# Fitting a minibinder to a gamma carbonic anhydrase family protein

A phenylalanine, with its flat, water-avoiding ring, sits on a helix near the C-terminal end of our target, a gamma carbonic anhydrase family protein from Actinomycetota. That helix and the neighbouring strands and loops form the site considered here.

Target sequence: MLIPFYEIAPQVSSQAFLAEGCMLIGNVKVGPNANIWFNAVLRGDRGEIAIGDFSSIQDCCVLHGPVTVGSHVIVGHAAVLHGATIEDNCVIGMNAVVLDNAVIGHGSVVAAGAVVPQGMQVPPHSMVAGVPAKTVKELPAENEEVFKKMASDYFEFARPHMGAQS

Starting minibinder, 66 residues: QIHLTPEEEERLMAMLETLMDVYQELGSEPARRRFEEMLEKAKSASDPSPEMQALIREAEEVLASQ

In silico complex, binder last:
Amino acid sequence: MLIPFYEIAPQVSSQAFLAEGCMLIGNVKVGPNANIWFNAVLRGDRGEIAIGDFSSIQDCCVLHGPVTVGSHVIVGHAAVLHGATIEDNCVIGMNAVVLDNAVIGHGSVVAAGAVVPQGMQVPPHSMVAGVPAKTVKELPAENEEVFKKMASDYFEFARPHMGAQS
Amino acid sequence: QIHLTPEEEERLMAMLETLMDVYQELGSEPARRRFEEMLEKAKSASDPSPEMQALIREAEEVLASQ
């Protein structure tokens, strides 16, 4: 459902997938081939939410702006992004929480259930885990291309849900 | 089969471990596919270390579970 906030309505690419039950409110921008899954809530009533190309916002995620999600990012089931920046080609684990002014550097992984504290700057190619999250290892730079490809593949997984309407 | 330097093998193991963890967290077909591809690459190495052999067995067990 697309819900205006004052005079600002969500702007969704015609090439994006929006699953039933998802709620986009106010200043939300969704790029081409992005896929927003069942019961996700993107609330852009405090600041802009931008979802880049081929990024997946999985089932039951909650985003409260300002939030920037780059291209080819997978945001796992029930993750919470509150005031955060997620750079390109990241994987955000299920039930992870990323708090205000945190930045997840490109090609990084936030482990399932982790809580990334306010203002934490995660370098590129890092795995962070725990509550509060800490960097637990550096990832091979080559993994970033694999994460990008996984995100592209996830859009193909959305395609049968899109084709069912046609 | 391919010959890997010790550095190349260590990097390949780190990549495989990462994709195994991501697959177990996501449980999706795209994540499984990338994990399987990396596992096949690891299995193509000639003369793998004992550590690499153990990782390959662990990865195969993860894929065999439902």

All structures and binding outcomes here are computed predictions, with nothing measured in an experiment. Each mutant carries one swap and is compared with the working design, the best sequence up to that point.

## I2T

Binder residue I2 lies in a loop at the N terminus. The starting design has no reliable placement on the target, so its contacts are unknown.

Threonine is predicted to improve binding, and I2T enters the working design. T2 makes no consistent contact with the target, so contacts do not explain the gain.

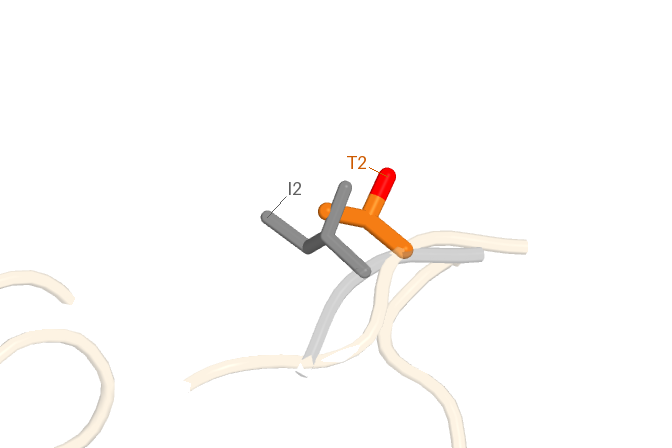
The I2T swap, with the old side chain gray and the new one orange; target residues, blue in close-ups, are too distant to appear here. Throughout, dashed lines are the polar contacts of just the one model drawn; only those that persist from model to model count as bonds in the text.

## L26P

L26, in the binder's first helix, rests against target I74 and V91. Swapping it for proline is predicted to impair binding severely.

The mutant cannot be placed with confidence. Proline shortens the hydrophobic reach and removes a backbone NH, so both packing and helix geometry probably suffer.

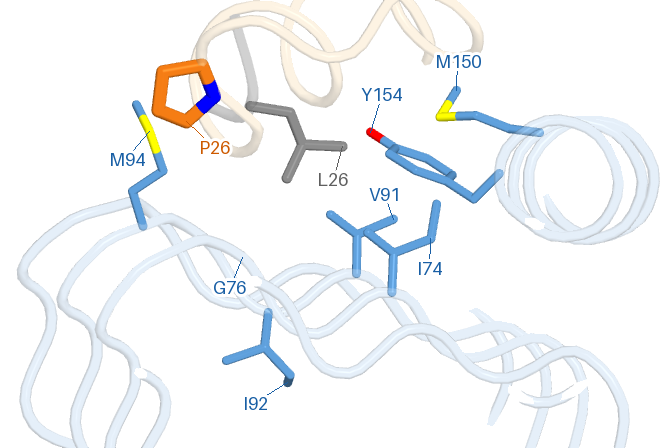
L26P laid onto the earlier design's pose, near target I74, V91, M94 and M150.

## L26Y

Tyrosine now replaces the same leucine beside target I74 and V91. The result is a large predicted loss.

No dependable binding arrangement emerges. Together with the proline result, this suggests a spot suited to leucine's shape, with little tolerance for a long, rigid ring bearing a hydroxyl.

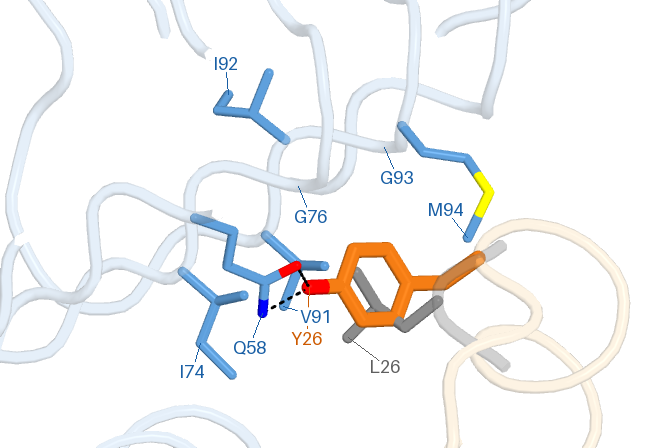
L26Y among target residues including Q58, I74, V91 and M94.

## T18I

T18, in the binder's first helix, touches target L139, N143 and F147. Isoleucine here is expected to reduce affinity sharply.

The binder's placement becomes uncertain, leaving no contacts to interpret. Both residues branch at the beta carbon, but isoleucine is larger and may crowd its neighbours.

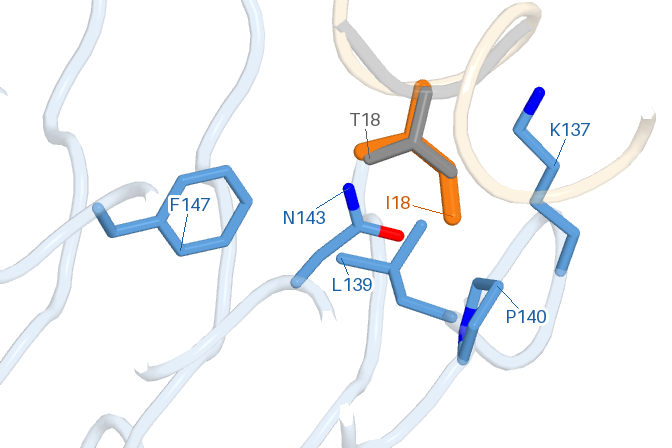
T18I superimposed on the earlier design's pose, with target L139, P140, N143 and F147.

## R11P

Binder R11 lies against target E142 and forms a salt bridge with it. Proline at this first-helix position brings a large predicted loss.

The complex is no longer modelled with confidence. Proline removes the positive charge and tends to break helices; either effect could be responsible.

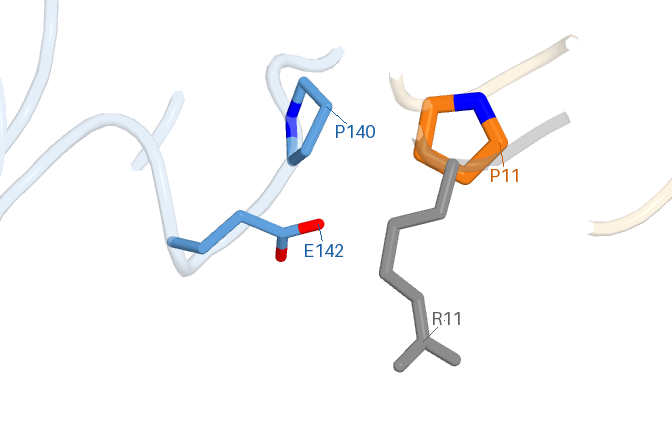
R11P beside target P140 and E142.

## E17D

E17 reaches from the binder's first helix to pair with target K137. Aspartate, with the same charge and one methylene fewer, is predicted to impair binding.

The salt bridge survives, but binder M15 loses its backbone hydrogen bond to target N143, while binder L19 and V22 lose contact with target F147 and V91, respectively. Holding the bridge with a shorter arm may pull the helix out of position.

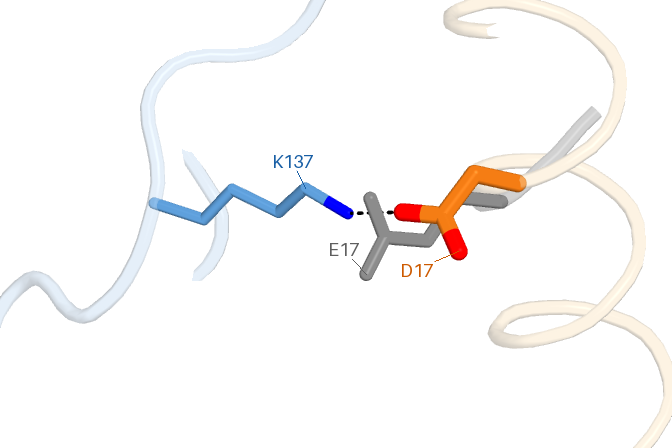
E17D and target K137.

## V22F

V22, in the binder's first helix, nestles among target V91, V109, F147 and M150. Phenylalanine is expected to reduce affinity greatly.

The mutant has no convincing placement. Its chemistry matches these nonpolar neighbours, so size is the likely problem: a space that fits valine may not hold a ring.

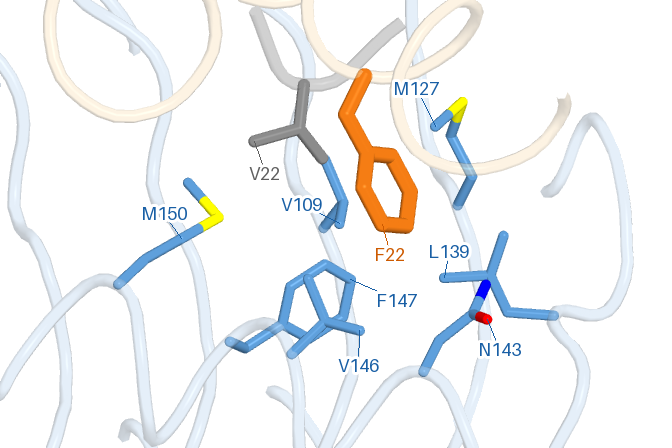
V22F with target V109, M127, F147 and M150.

## E29P

E29 lies at the beginning of the binder's second helix and has no persistent target contact. Proline gives a predicted gain, and E29P joins I2T in the working design.

P29 rests against target F157. Proline is often comfortable in a helix's first turn, where its missing NH costs little. It may steady that turn while offering the aromatic ring a nonpolar surface.

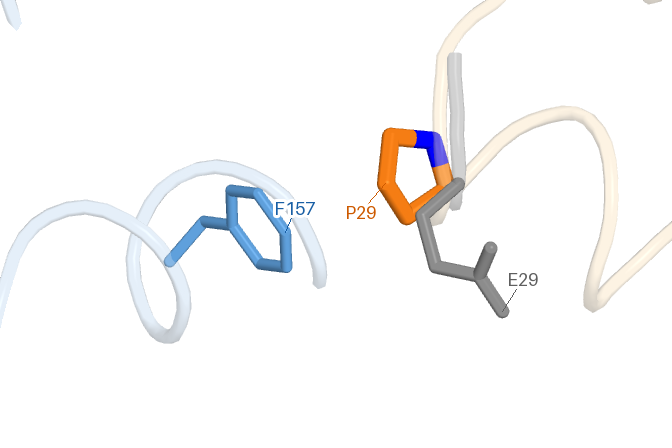
E29P next to target F157.

## T18V

Valine, close to threonine in size, replaces binder T18 against target L139, N143 and F147. Predicted binding is essentially unchanged, and the working design keeps threonine.

V18 touches the same residues, although binder A14 loses contact with target P140. The threonine hydroxyl therefore seems less important than its compact shape.

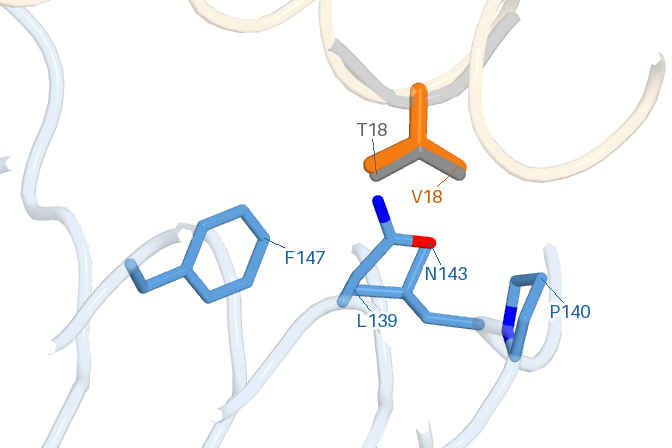
T18V amid target L139, P140, N143 and F147.

## S28V

S28, in the loop between the binder's first two helices, leans on target Y154. Valine is predicted to impair binding.

V28 still touches Y154, so the contacts leave the loss unexplained. A branched, nonpolar side chain may suit this turn less well than serine, which often caps the start of a helix.

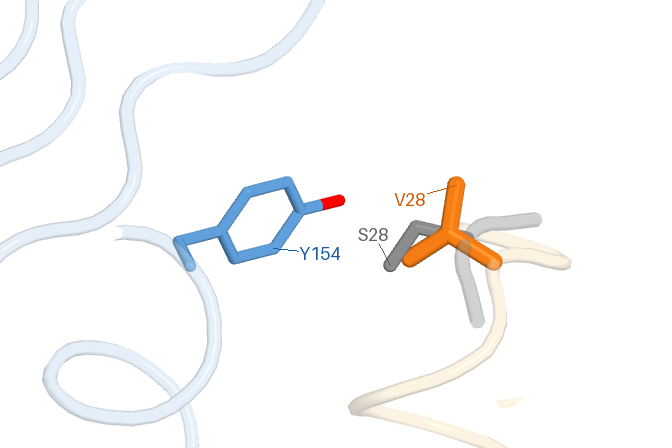
S28V alongside target Y154.

## T18I in the presence of P29

Isoleucine again replaces binder T18 beside target L139, N143 and F147, now in a design containing P29. The swap is expected to reduce affinity, though less drastically than before.

This time the binder stays docked, and I18 keeps those neighbours while adding target K137. An extra contact need not mean a better fit. Since valine is tolerated, the added bulk is the likelier cause than the missing hydroxyl.

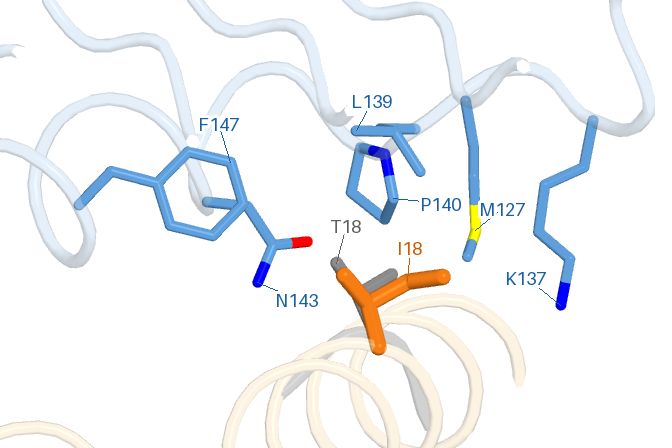
T18I with target K137, L139, N143 and F147.

## P30Y

P30, early in the binder's second helix, sits against target D153 and Y154. Tyrosine produces a large predicted loss.

No trustworthy pose remains. Proline probably both shapes the start of this helix and fits close to the target, two jobs that a bulky tyrosine may do poorly.

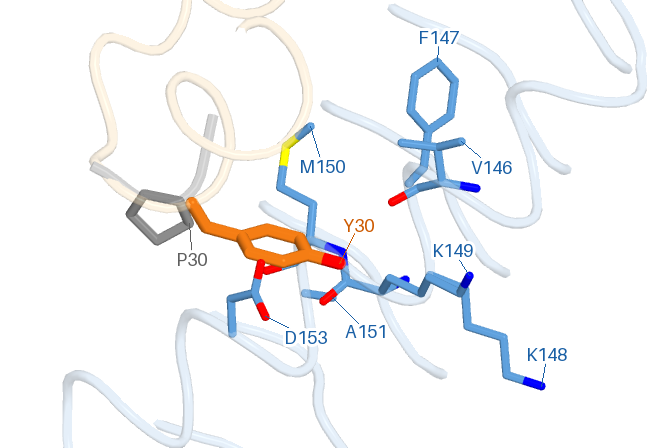
P30Y overlaid on the earlier design's pose, near target V146, K149, M150 and D153.

## A31N

A31, in the binder's second helix, only grazes target M150. Asparagine is predicted to impair binding markedly.

The mutant's position on the target is unresolved. Asparagine is larger, more polar and less favourable in helices than alanine, so it may disturb the binder's own fold as well as the interface.

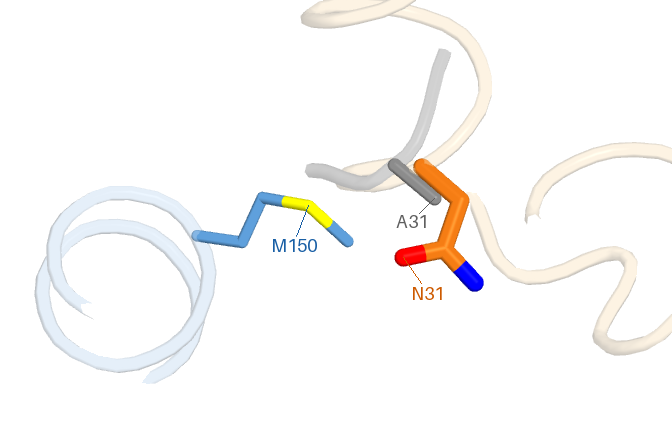
A31N near target M150.

## L19M

L19, in the binder's first helix, contacts target V146 and F147. Methionine is expected to enhance affinity, and L19M is carried forward.

M19 keeps both partners. Elsewhere, binder L26 gains contact with target M150, while binder E25 stops packing against target A112. The flexible, unbranched methionine may let the helix settle more comfortably.

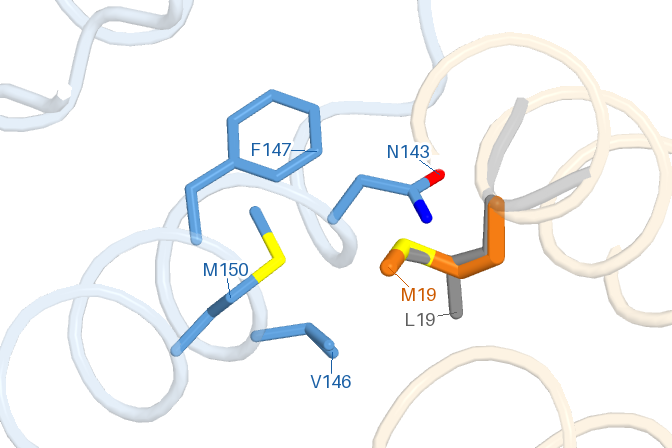
L19M with target N143, V146, F147 and M150.

## E25Y

E25, in the binder's first helix, touches target A111, hydrogen bonds to the backbone of A112, and shares a backbone-to-backbone hydrogen bond with M94. Tyrosine is predicted to improve binding, and the working design adopts E25Y.

Y25 keeps the M94 bond, gives up the A112 bond, and lies across target V109, A111, A112 and M127. The salt bridge from binder E17 to target K137 also reappears. A broad ring probably suits this nonpolar patch better than a carboxylate does.

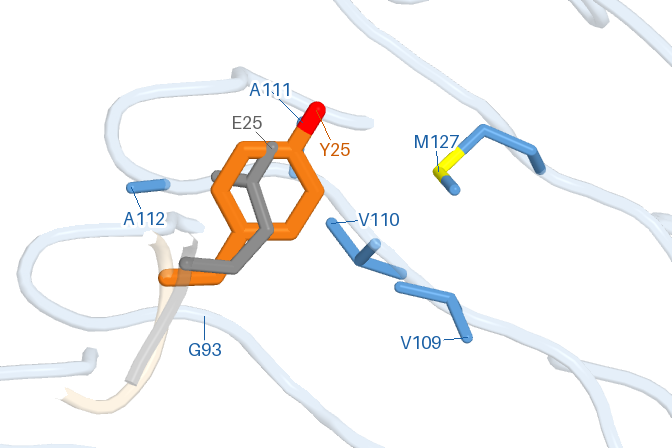
E25Y beside target V109, A111, A112 and M127.

## R34N

R34, in the binder's second helix, stretches along target V146, K149 and M150 and forms a salt bridge with D153. Asparagine is expected to reduce affinity substantially.

N34 retains only V146 and M150. The binder also loses the M15 hydrogen bond to target N143 and the E17 bridge to target K137. Arginine's reach and charge may help seat both helices.

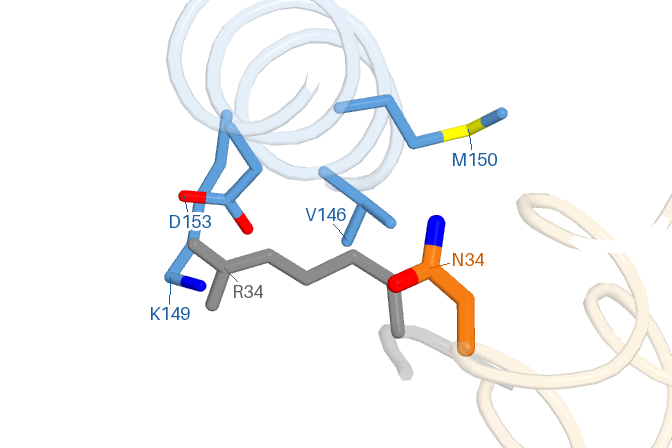
R34N facing target V146, K149, M150 and D153.

## P29Y

Binder P29 meets target F157 at the start of the second helix. Swapping it for tyrosine gives a large predicted loss.

Y29 still touches F157, but the binder shifts. Its T18 gains target P140, and its Y25 gains target A129 and a backbone hydrogen bond with A112. Meanwhile, binder R11 and A14 separate from target E142 and P140. Since proline outperforms both glutamate and tyrosine, its backbone constraint may matter more than simply reaching F157.

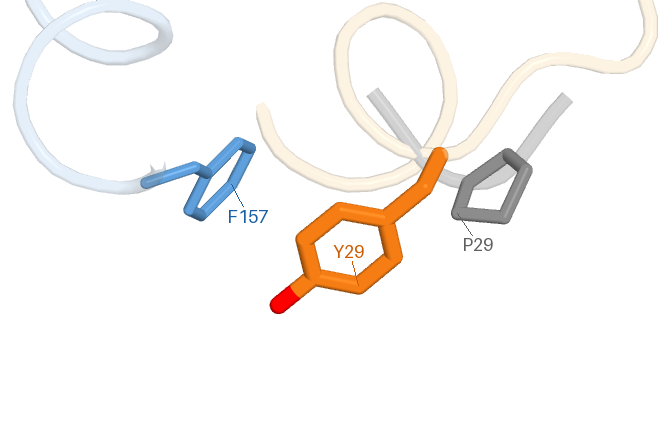
P29Y and target F157, with the old binder laid onto the new pose.

## R34L

Leucine replaces binder R34, which lies along target V146, K149 and M150 and pairs with D153. The swap is predicted to impair binding heavily.

L34 keeps V146 and M150 but loses K149 and the salt bridge. The binder moves, adding Y25 contacts with target A112, A129 and V136, while R11 loses packing against target E142, and A14 and M15 leave target P140. Neither polar asparagine nor nonpolar leucine substitutes for arginine, suggesting a need for length, positive charge or both.

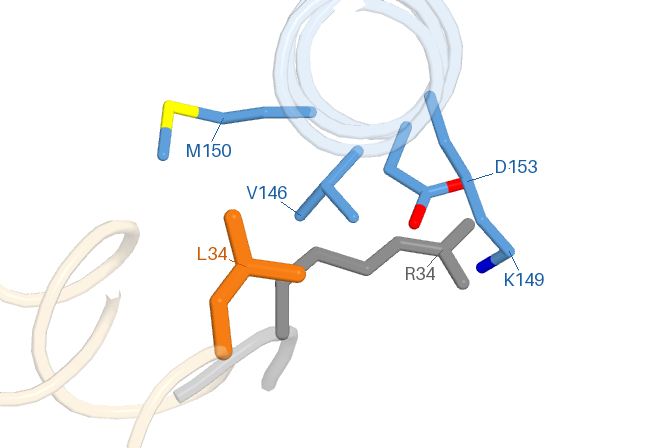
R34L opposite target V146, K149, M150 and D153.

## I2T, L19M, E25Y and E29P together

The best design combines these four swaps. It has a confidently modelled interface and is predicted to bind far better than the start.

Final sequence: QTHLTPEEEERLMAMLETMMDVYQYLGSPPARRRFEEMLEKAKSASDPSPEMQALIREAEEVLASQ

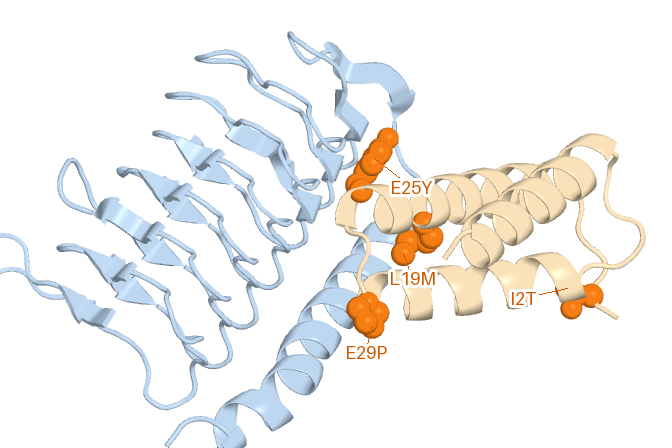
The whole final complex, with the target pale blue, the binder pale orange and the side chains changed by I2T, L19M, E25Y and E29P as orange spheres.

## What this target wants from a binder

The predictions favor a closely fitted, mostly nonpolar helix face around target F147. On the binder, that means compact threonine or valine at 18, flexible methionine at 19, and small valine at 22. Leucine at 26 covers target I74, V91 and M150, while tyrosine at 25 spreads over target V109, A111, A112 and M127.

Where the binder turns into its second helix, they favor serine at 28, prolines at 29 and 30, and alanine at 31. In the final model, S28 hydrogen bonds to target Y154, and the prolines lie against target D153, Y154 and F157.

Complementary charges surround this core. Binder R11 pairs with target E142, binder E17 and D21 with target K137, and binder R33 and R34 with target D153. Long side chains are favored at 17 and 34; the roles of D21 and R33 rest on modelled contacts alone.

The predictions argue against extra bulk at 18, 28 and 31, aromatic rings at 22, 26, 29 and 30, and proline at 11 or 26. Among the positions tried, a large ring brings a predicted gain only at 25.